# Substitutions in a minibinder against a PIN domain-containing protein

The target is a PIN domain-containing protein from the TACK group.

Target sequence: MALRAILDTRFYFSYYSPESRKVADWSRELVHKAVRGELPLASSTVTIAELYATMGRRLGIEAVRMRIASMKASNIGLIPVTEDVASLAGRISLRAPSVPLADALIAATARIHSNGVVVTDDEHFGLIEGIKARWMAKV

Starting binder sequence: MSSEEELQRAEKIYREAIEEFQRKKASGELTEEVLKRFAELMKGNDALIKKFGLPEEFLDAVKPYL

In silico complex, binder last:
């Protein structure tokens, strides 16, 4: 089944620590649909690196390992940074130099694998051609 | 590490947390701090929790801190 969306690392921050009840309900339902096979979702392996880098000091390595294991158990795919993804991300960076490289890699993954759909509220993705950002919305 | 090895590691972590929960419950040492630490093991881990079937008493005790 073709992927419906790529989950930006930003999604997981809200999923683990929701800002409101509405965000908690929305993010949990999204993951629950993935678990049930109703919504084909994935993240870039860049998200693994970002979760360790942003949460590892506060939570410890083992807690981050568990969250990654849970992501996999939730039927959320993990897409490696292939040569095609890396090449496209490089071209994205040339055209939008203010976008962090991690975001360019995630955007490239989405353009190749999910028709440009990314679950995020990060405004950087609005600077990238071919990206359809979704937040607090149906995917 | 294989997905099976990752699940075995996660199960071990939960098993150890449940054992600590029982000890501290028995000694009257189930503080808010302890329960919050257990809650961090559960946040975002619904699929693992469902897979392993954690004890109801543990889930109920941790629930206010999720």
């Amino acid at each position: 089944m073709a992927l419906r969306a790529i989950l930006d690392t930003r999604f997981y921050f809200s999923y683990y620590s929701p800002e409101s009840r509405k965000v908690a309900d929305w993010s949990r339902e999204l993951v629950h649909k993935a678990v049930r096979g109703e919504l084909p979702l994935a993240s870039s392996t860049v998200t693994i690196a970002e979760l360790y880098a942003t949460m590892g000091r506060r939570l410890g390595i083992e807690a981050v390992r568990m969250r990654i294991a849970s992501m996999k158990a939730s039927n959320i795919g993990l897409i490696p940074v292939t040569e095609d993804v890396a090449s496209l991300a490089g071209r994205i960076s040339l055209r939008a130099p203010s976008v962090p490289l991690a975001d360019a890699l995630i955007a490239a993954t989405a353009r190749i694998h999910s028709n440009g759909v990314v679950v995020t509220d990060d405004e950087h993705f609005g600077l990238i051609e071919g990206i359809k950002a979704r937040w607090m919305a149906k995917v | 590490m294989s997905s099976e090895e990752e699940l075995q590691r996660a199960e071990k972590i939960y098993r150890e947390a449940i054992e600590e929960f029982q000890r501290k419950k028995a000694s009257g040492e189930l503080t808010e701090e302890v329960l919050k630490r257990f809650a961090e093991l559960m946040k975002g881990n619904d699929a693992l929790i469902k897979k392993f079937g954690l004890p109801e008493e543990f889930l109920d005790a941790v629930k206010p801190y999720l």

All structures and effects on binding described here are computed predictions, not measurements.

## 1. R9Y/A10M

The change is R9Y/A10M, and the binder's predicted hold on the target is much tighter. In the binder's first helix, R9 places a positive charge beside target R65, whereas Y9 packs against R65 and M66 without that repulsion. Binder A10 only grazes target M66, while the longer M10 lies against M66, A69 and S70.

The pose shifts: binder E6 and L7 meet target A69 and A73, respectively, binder E16 approaches the like charge of target E62, and binder N45, A47 and L48 lose some packing. Charge relief and fuller nonpolar contact may both contribute. This variant becomes the running best.

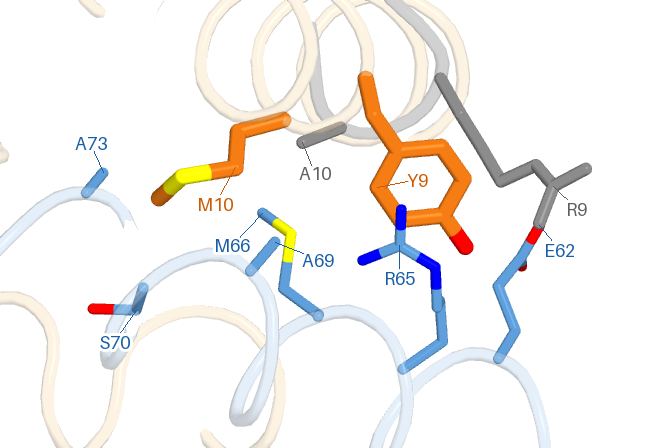
R9Y/A10M near target R65, M66, A69 and S70, with old side chains in gray, new ones in orange and target residues in blue. Here and below, any dashes link polar atoms that lie close in one sampled model; the discussion ignores those that don't recur across predictions.

## 2. S3Y/Y14I

When S3Y/Y14I is modeled, the complex is strongly destabilized, and no reliable pose emerges. Both positions lie in the first helix, where S3 brushes target K72 and A73 and Y14 rests on target M66. Isoleucine may be a poor replacement for a broad ring against methionine, but the added bulk at position 3 could also be responsible. Neither substitution is kept.

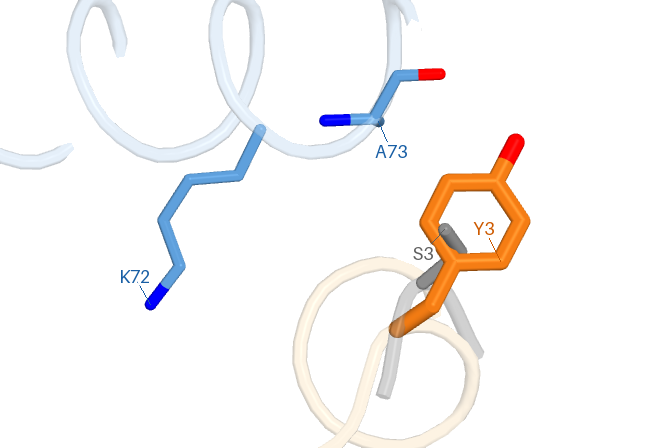
S3Y laid onto the earlier design's pose, with target K72 and A73.

## 3. L7F/Y14E

The L7F/Y14E pair severely compromises predicted affinity, leaving the binder's placement uncertain. Binder L7 packs against target A73, where a rigid phenyl ring may fit less easily. Glutamate at position 14 puts a charge in place of the ring that covers nonpolar target M66. Either could explain the loss, and the running best stands.

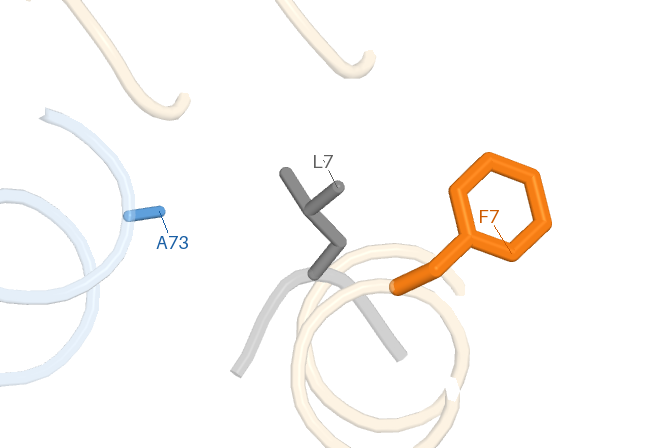
L7F laid onto the earlier design's pose, with target A73.

## 4. Y14R/E40V

With Y14R/E40V included, the binder is expected to fall far short of the running best, and it has no dependable pose. Arginine again replaces the aromatic partner of target M66 with a charged residue. In the second helix, E40 packs against target L59 and forms salt bridges with target R58 and R67, which valine cannot make. The two effects cannot be separated, and the pair is dropped.

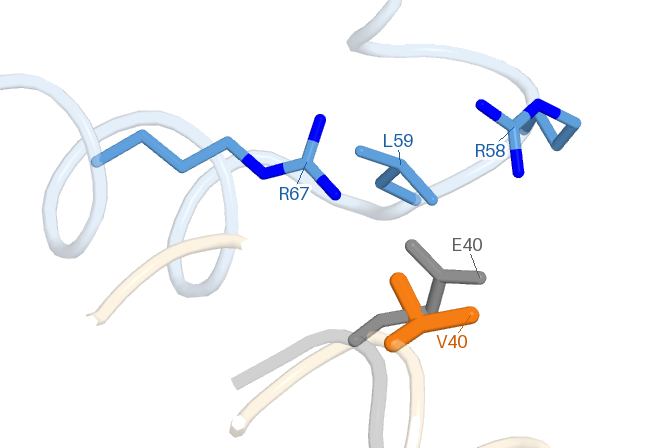
E40V laid onto the earlier design's pose, with target R58, L59 and R67.

## 5. E6S/E40I

E6S/E40I is a predicted gain for binding. Binder position 6 gives up its salt bridge with target K72, and the small serine sits against target A69 and A73. Binder I40 retains the contact with target L59 but forfeits the bridges to R58 and R67. Binder L41 also leaves target A63, and the backbone of binder G44 loses a hydrogen bond to target S70.

These salt bridges are thus dispensable here, perhaps because exposed ion pairs offer less than close packing. That makes Y14R the likelier culprit in variant 4, although valine is not isoleucine. Both substitutions join the running best.

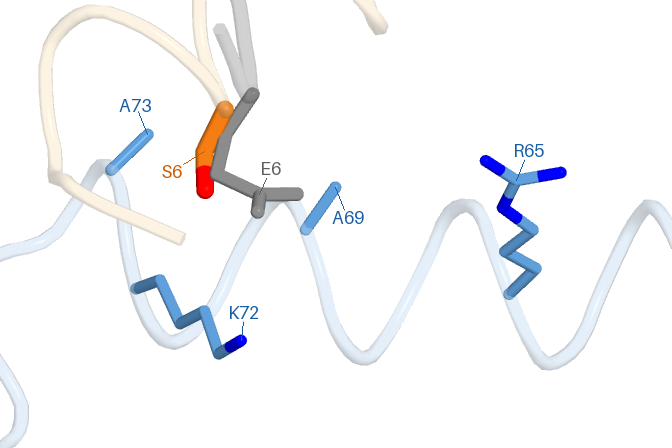
E6S with target R65, A69, K72 and A73.

## 6. M10G/Y14I

The change is M10G/Y14I, and the computed hold is far looser, with no credible pose. Glycine removes the side chain that spans target M66, A69 and S70, and it tends to destabilize helices. Y14I alters a second contact with M66 at the same time. The pair probably strips too much cover from that methionine, and it is not retained.

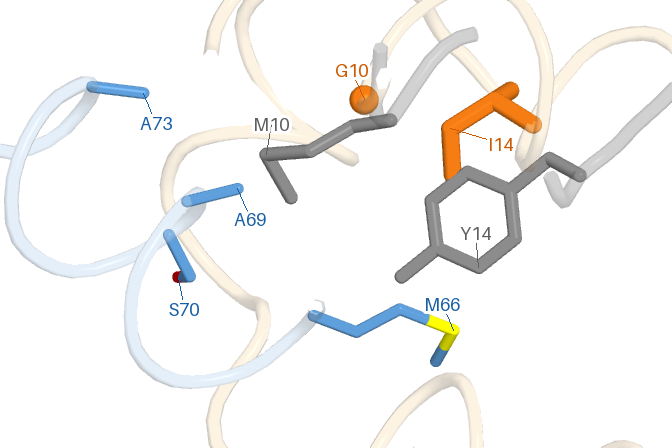
M10G/Y14I with target M66, A69, S70 and A73.

## 7. N45S/D46A

Modeling N45S/D46A greatly destabilizes the complex, which no longer has a well-defined arrangement. Both residues sit in the loop after the binder's second helix. N45 hydrogen-bonds to target S70, while D46 forms a salt bridge with target R28 and a hydrogen bond with target H32. Alanine can make neither of the aspartate's bonds, so the loop may lose an anchor. The running best is unchanged.

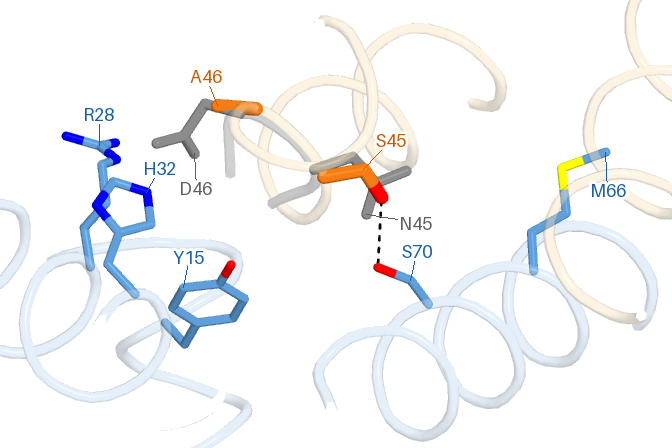
N45S/D46A with target Y15, R28, H32, M66 and S70.

## 8. S6Y/K43Y

The S6Y/K43Y pair sharply reduces predicted affinity, and the binder cannot be placed with confidence. Binder S6 lies close against target A69 and A73, where a tyrosine ring may lack room. In the binder's loop, K43 packs against target Y16, and tyrosine replaces its flexible chain with a rigid ring. Crowding at either site is plausible, and both substitutions are set aside.

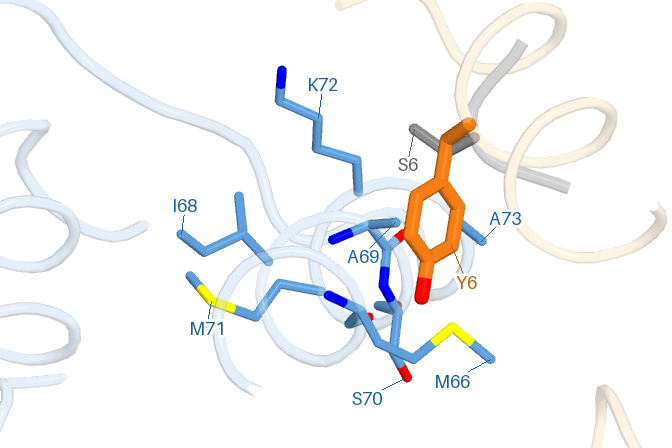
S6Y laid onto the earlier design's pose, with target A69, K72, A73 and neighboring residues.

## 9. Y9E/D46E

With Y9E/D46E included, the binder is predicted to track the running best closely. Binder E9 gives up the tyrosine's contact with target M66 but forms a salt bridge with R65 and still touches A69. Binder E46, one methylene longer than aspartate, loses the bonds to target R28 and H32 and only skims target Y15.

Binder I13 and L41 gain contacts with target R65 and E62, respectively, while binder K43 leaves target Y16. Gains and losses may cancel, and the variant is not adopted.

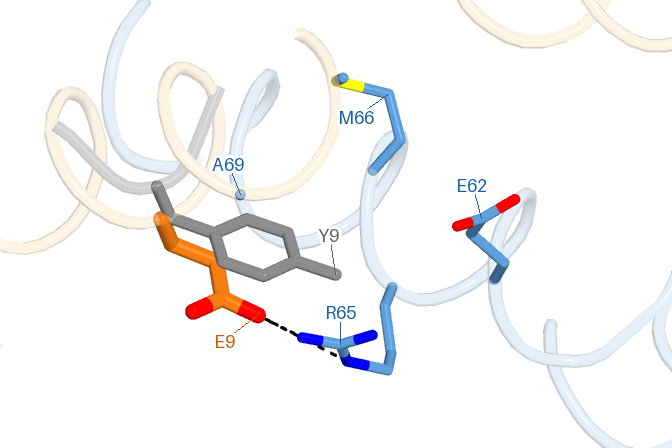
Y9E with target E62, R65, M66 and A69.

## 10. S6D/L48F

S6D/L48F is a large predicted loss for binding. Binder D6 keeps contact with target A69 and forms a salt bridge with K72. In the third helix, however, L48 packs against target V35 and A73, whereas F48 makes no lasting contact.

Binder L7 loses target A73, K43 loses target Y16, and D46 loses its bond to target H32. New contacts from binder G44 and N45 to target S70 evidently do not compensate. A poorly fitting ring at position 48 could explain this, though S6D may contribute. Neither is carried forward.

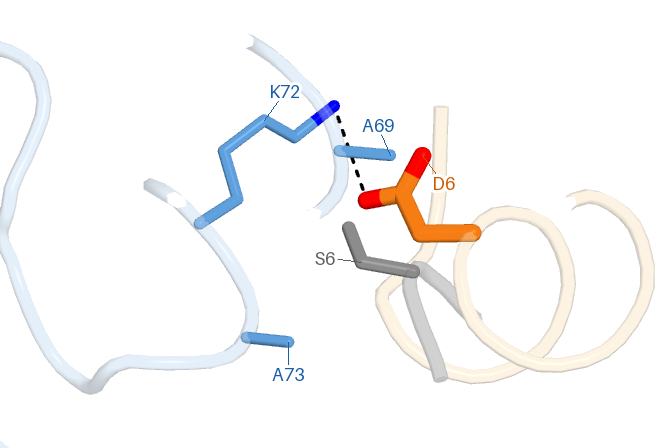
S6D with target A69, K72 and A73.

## 11. Y14H/L48R

The change is Y14H/L48R, and the predicted hold is much looser, with the pose left unresolved. Histidine offers target M66 a smaller, more polar ring than tyrosine, and arginine brings a charge to the nonpolar patch of target V35 and A73. Both plausibly weaken hydrophobic packing, so neither can be singled out. The running best stays.

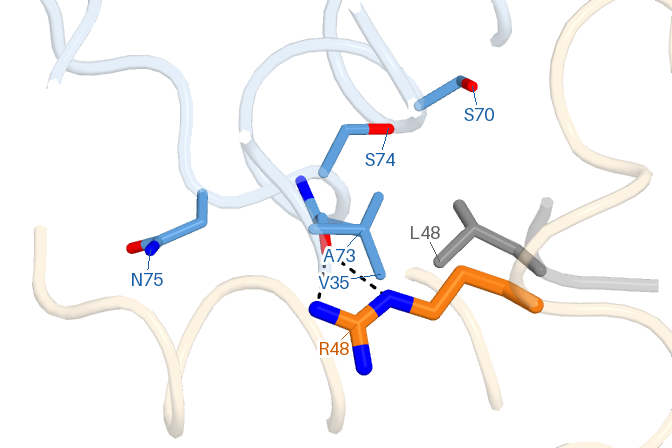
L48R with target V35, S70, A73, S74 and N75.

## 12. I13L

When I13L is modeled, the complex is destabilized. In the first helix, I13 packs against target M66. Leucine keeps that contact and also reaches target E62, but binder Y9 loses its own contact with M66. Since this substitution is made alone, it suggests that branching matters for how neighboring side chains fit around the methionine. Isoleucine is retained.

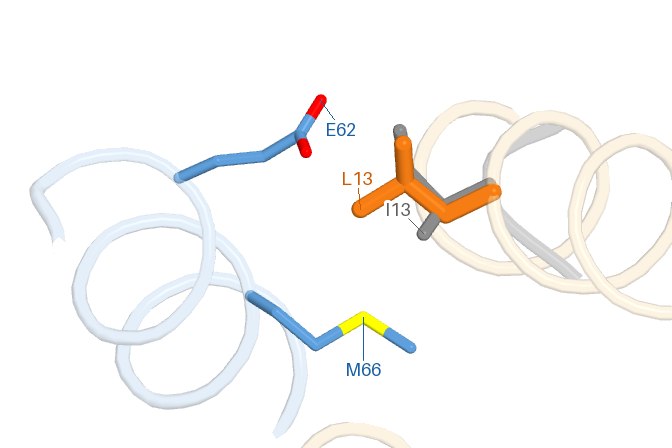
I13L with target E62 and M66.

## 13. N45S/D46E

The N45S/D46E pair compromises predicted affinity. Binder S45 preserves the hydrogen bond to target S70, but E46 makes only glancing contact with target Y15, R28 and H32. The backbone of binder G44 gains a bond to target S70, and binder K43 loses target Y16.

As in variant 9, glutamate fails to reproduce the aspartate's bonds, which suggests that length matters as well as charge. That variant breaks even, so either its other changes compensate or N45S carries a cost here. The pair is not kept.

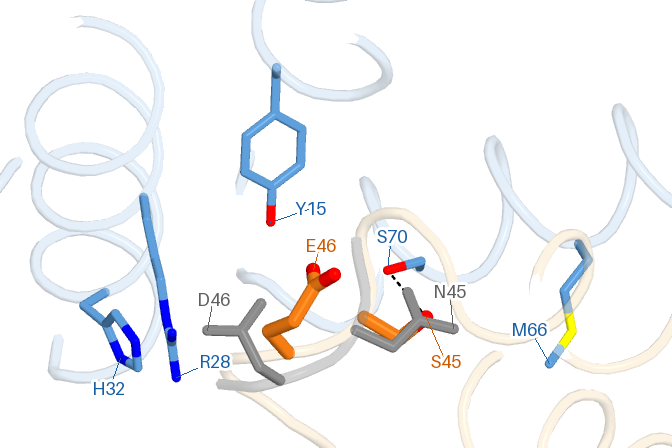
N45S/D46E with target Y15, R28, H32, M66 and S70.

## 14. M1W/Y9E

With M1W/Y9E included, the binder is expected to roughly match the running best. At the binder's N-terminus, M1 scarcely meets target A69 and K72, while W1 packs against K72. Binder E9 again pairs with target R65 and gives up M66, and binder I13, L41 and K43 shift as in variant 9. Two neutral results suggest that glutamate is a workable alternative at position 9, but the running best keeps M1 and Y9.

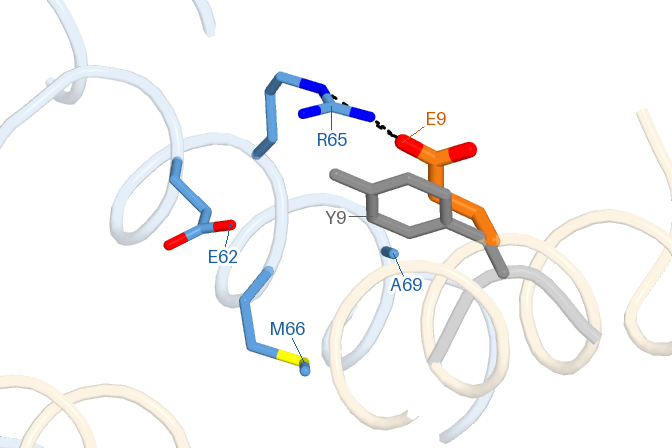
Y9E with target E62, R65, M66 and A69.

## 15. M1D

M1D is a predicted gain for binding. The faint contacts of binder M1 with target A69 and K72 disappear, and D1 forms no persistent ones, so contacts do not explain the improvement. An acidic residue near a helix's N-terminal end can stabilize it, which is one possible cause. M1D enters the running best.

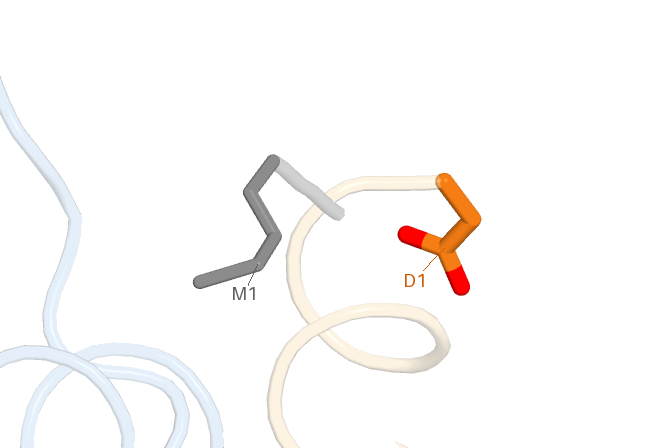
M1D, with the old binder laid onto the new pose and no target residue close enough to be drawn.

## 16. S6H

The change is S6H, and the computed hold is far looser, with no trustworthy pose. Binder S6 sits against target A69, and this single substitution is enough to disrupt the interface. Together with variant 8, it suggests that a rigid ring does not fit here, whereas flexible glutamate is accommodated in earlier designs. Serine remains.

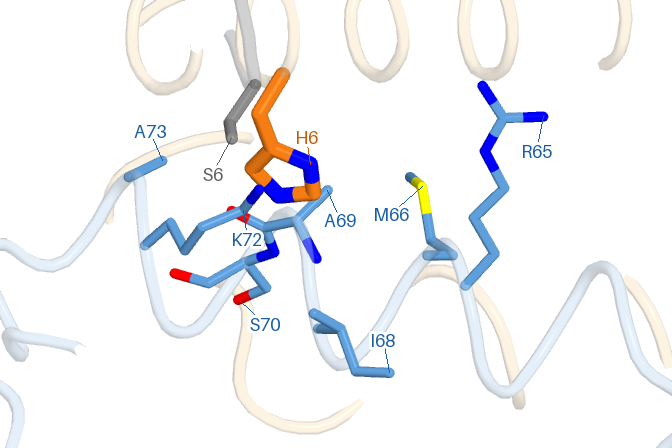
S6H laid onto the earlier design's pose, with target A69, K72, A73 and neighboring residues.

## Final design and requirements of the target

The best design overall is variant 15, which carries M1D/E6S/R9Y/A10M/E40I. It is predicted to bind far better than the starting binder, with a confidently modeled interface.

Final binder sequence: DSSEESLQYMEKIYREAIEEFQRKKASGELTEEVLKRFAILMKGNDALIKKFGLPEEFLDAVKPYL

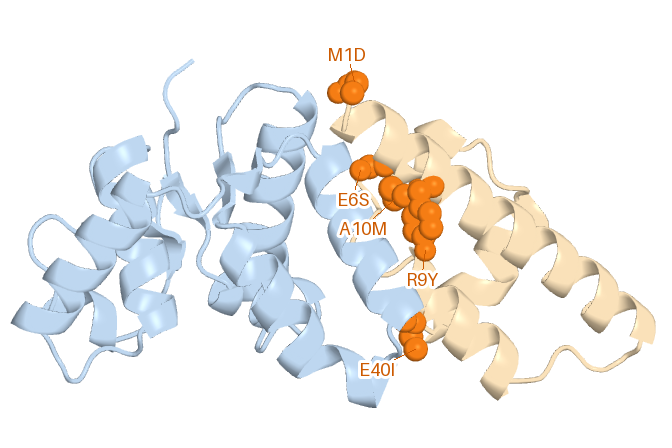
The final complex, with the target in pale blue, the binder in pale orange and side chains that differ from the start as orange spheres.

The predictions favor nonpolar cover around target M66, supplied by binder Y9, M10, I13, Y14 and L41. Isoleucine does better than leucine at position 13. Every variant replacing Y14 loses its pose, although each carries a second substitution. Opposite target R65, binder position 9 appears to accept tyrosine or glutamate, and a positive charge is probably best avoided.

Along target A69 and A73, the favored design has a small serine at binder position 6 and leucine at 7. Binder L48 covers target V35 and A73, and binder I40 meets target L59. In the binder's loop, the predictions favor N45 for target S70 and the short carboxylate of D46 for target R28 and H32. Aspartate is also preferred to methionine at binder position 1, without a direct contact.

The models argue against a ring at binder position 6 and, less directly, against phenylalanine or arginine at 48 and glycine at 10. Salt bridges to target R58, R67 and K72 appear unnecessary, and do not seem worth gaining at the expense of close packing.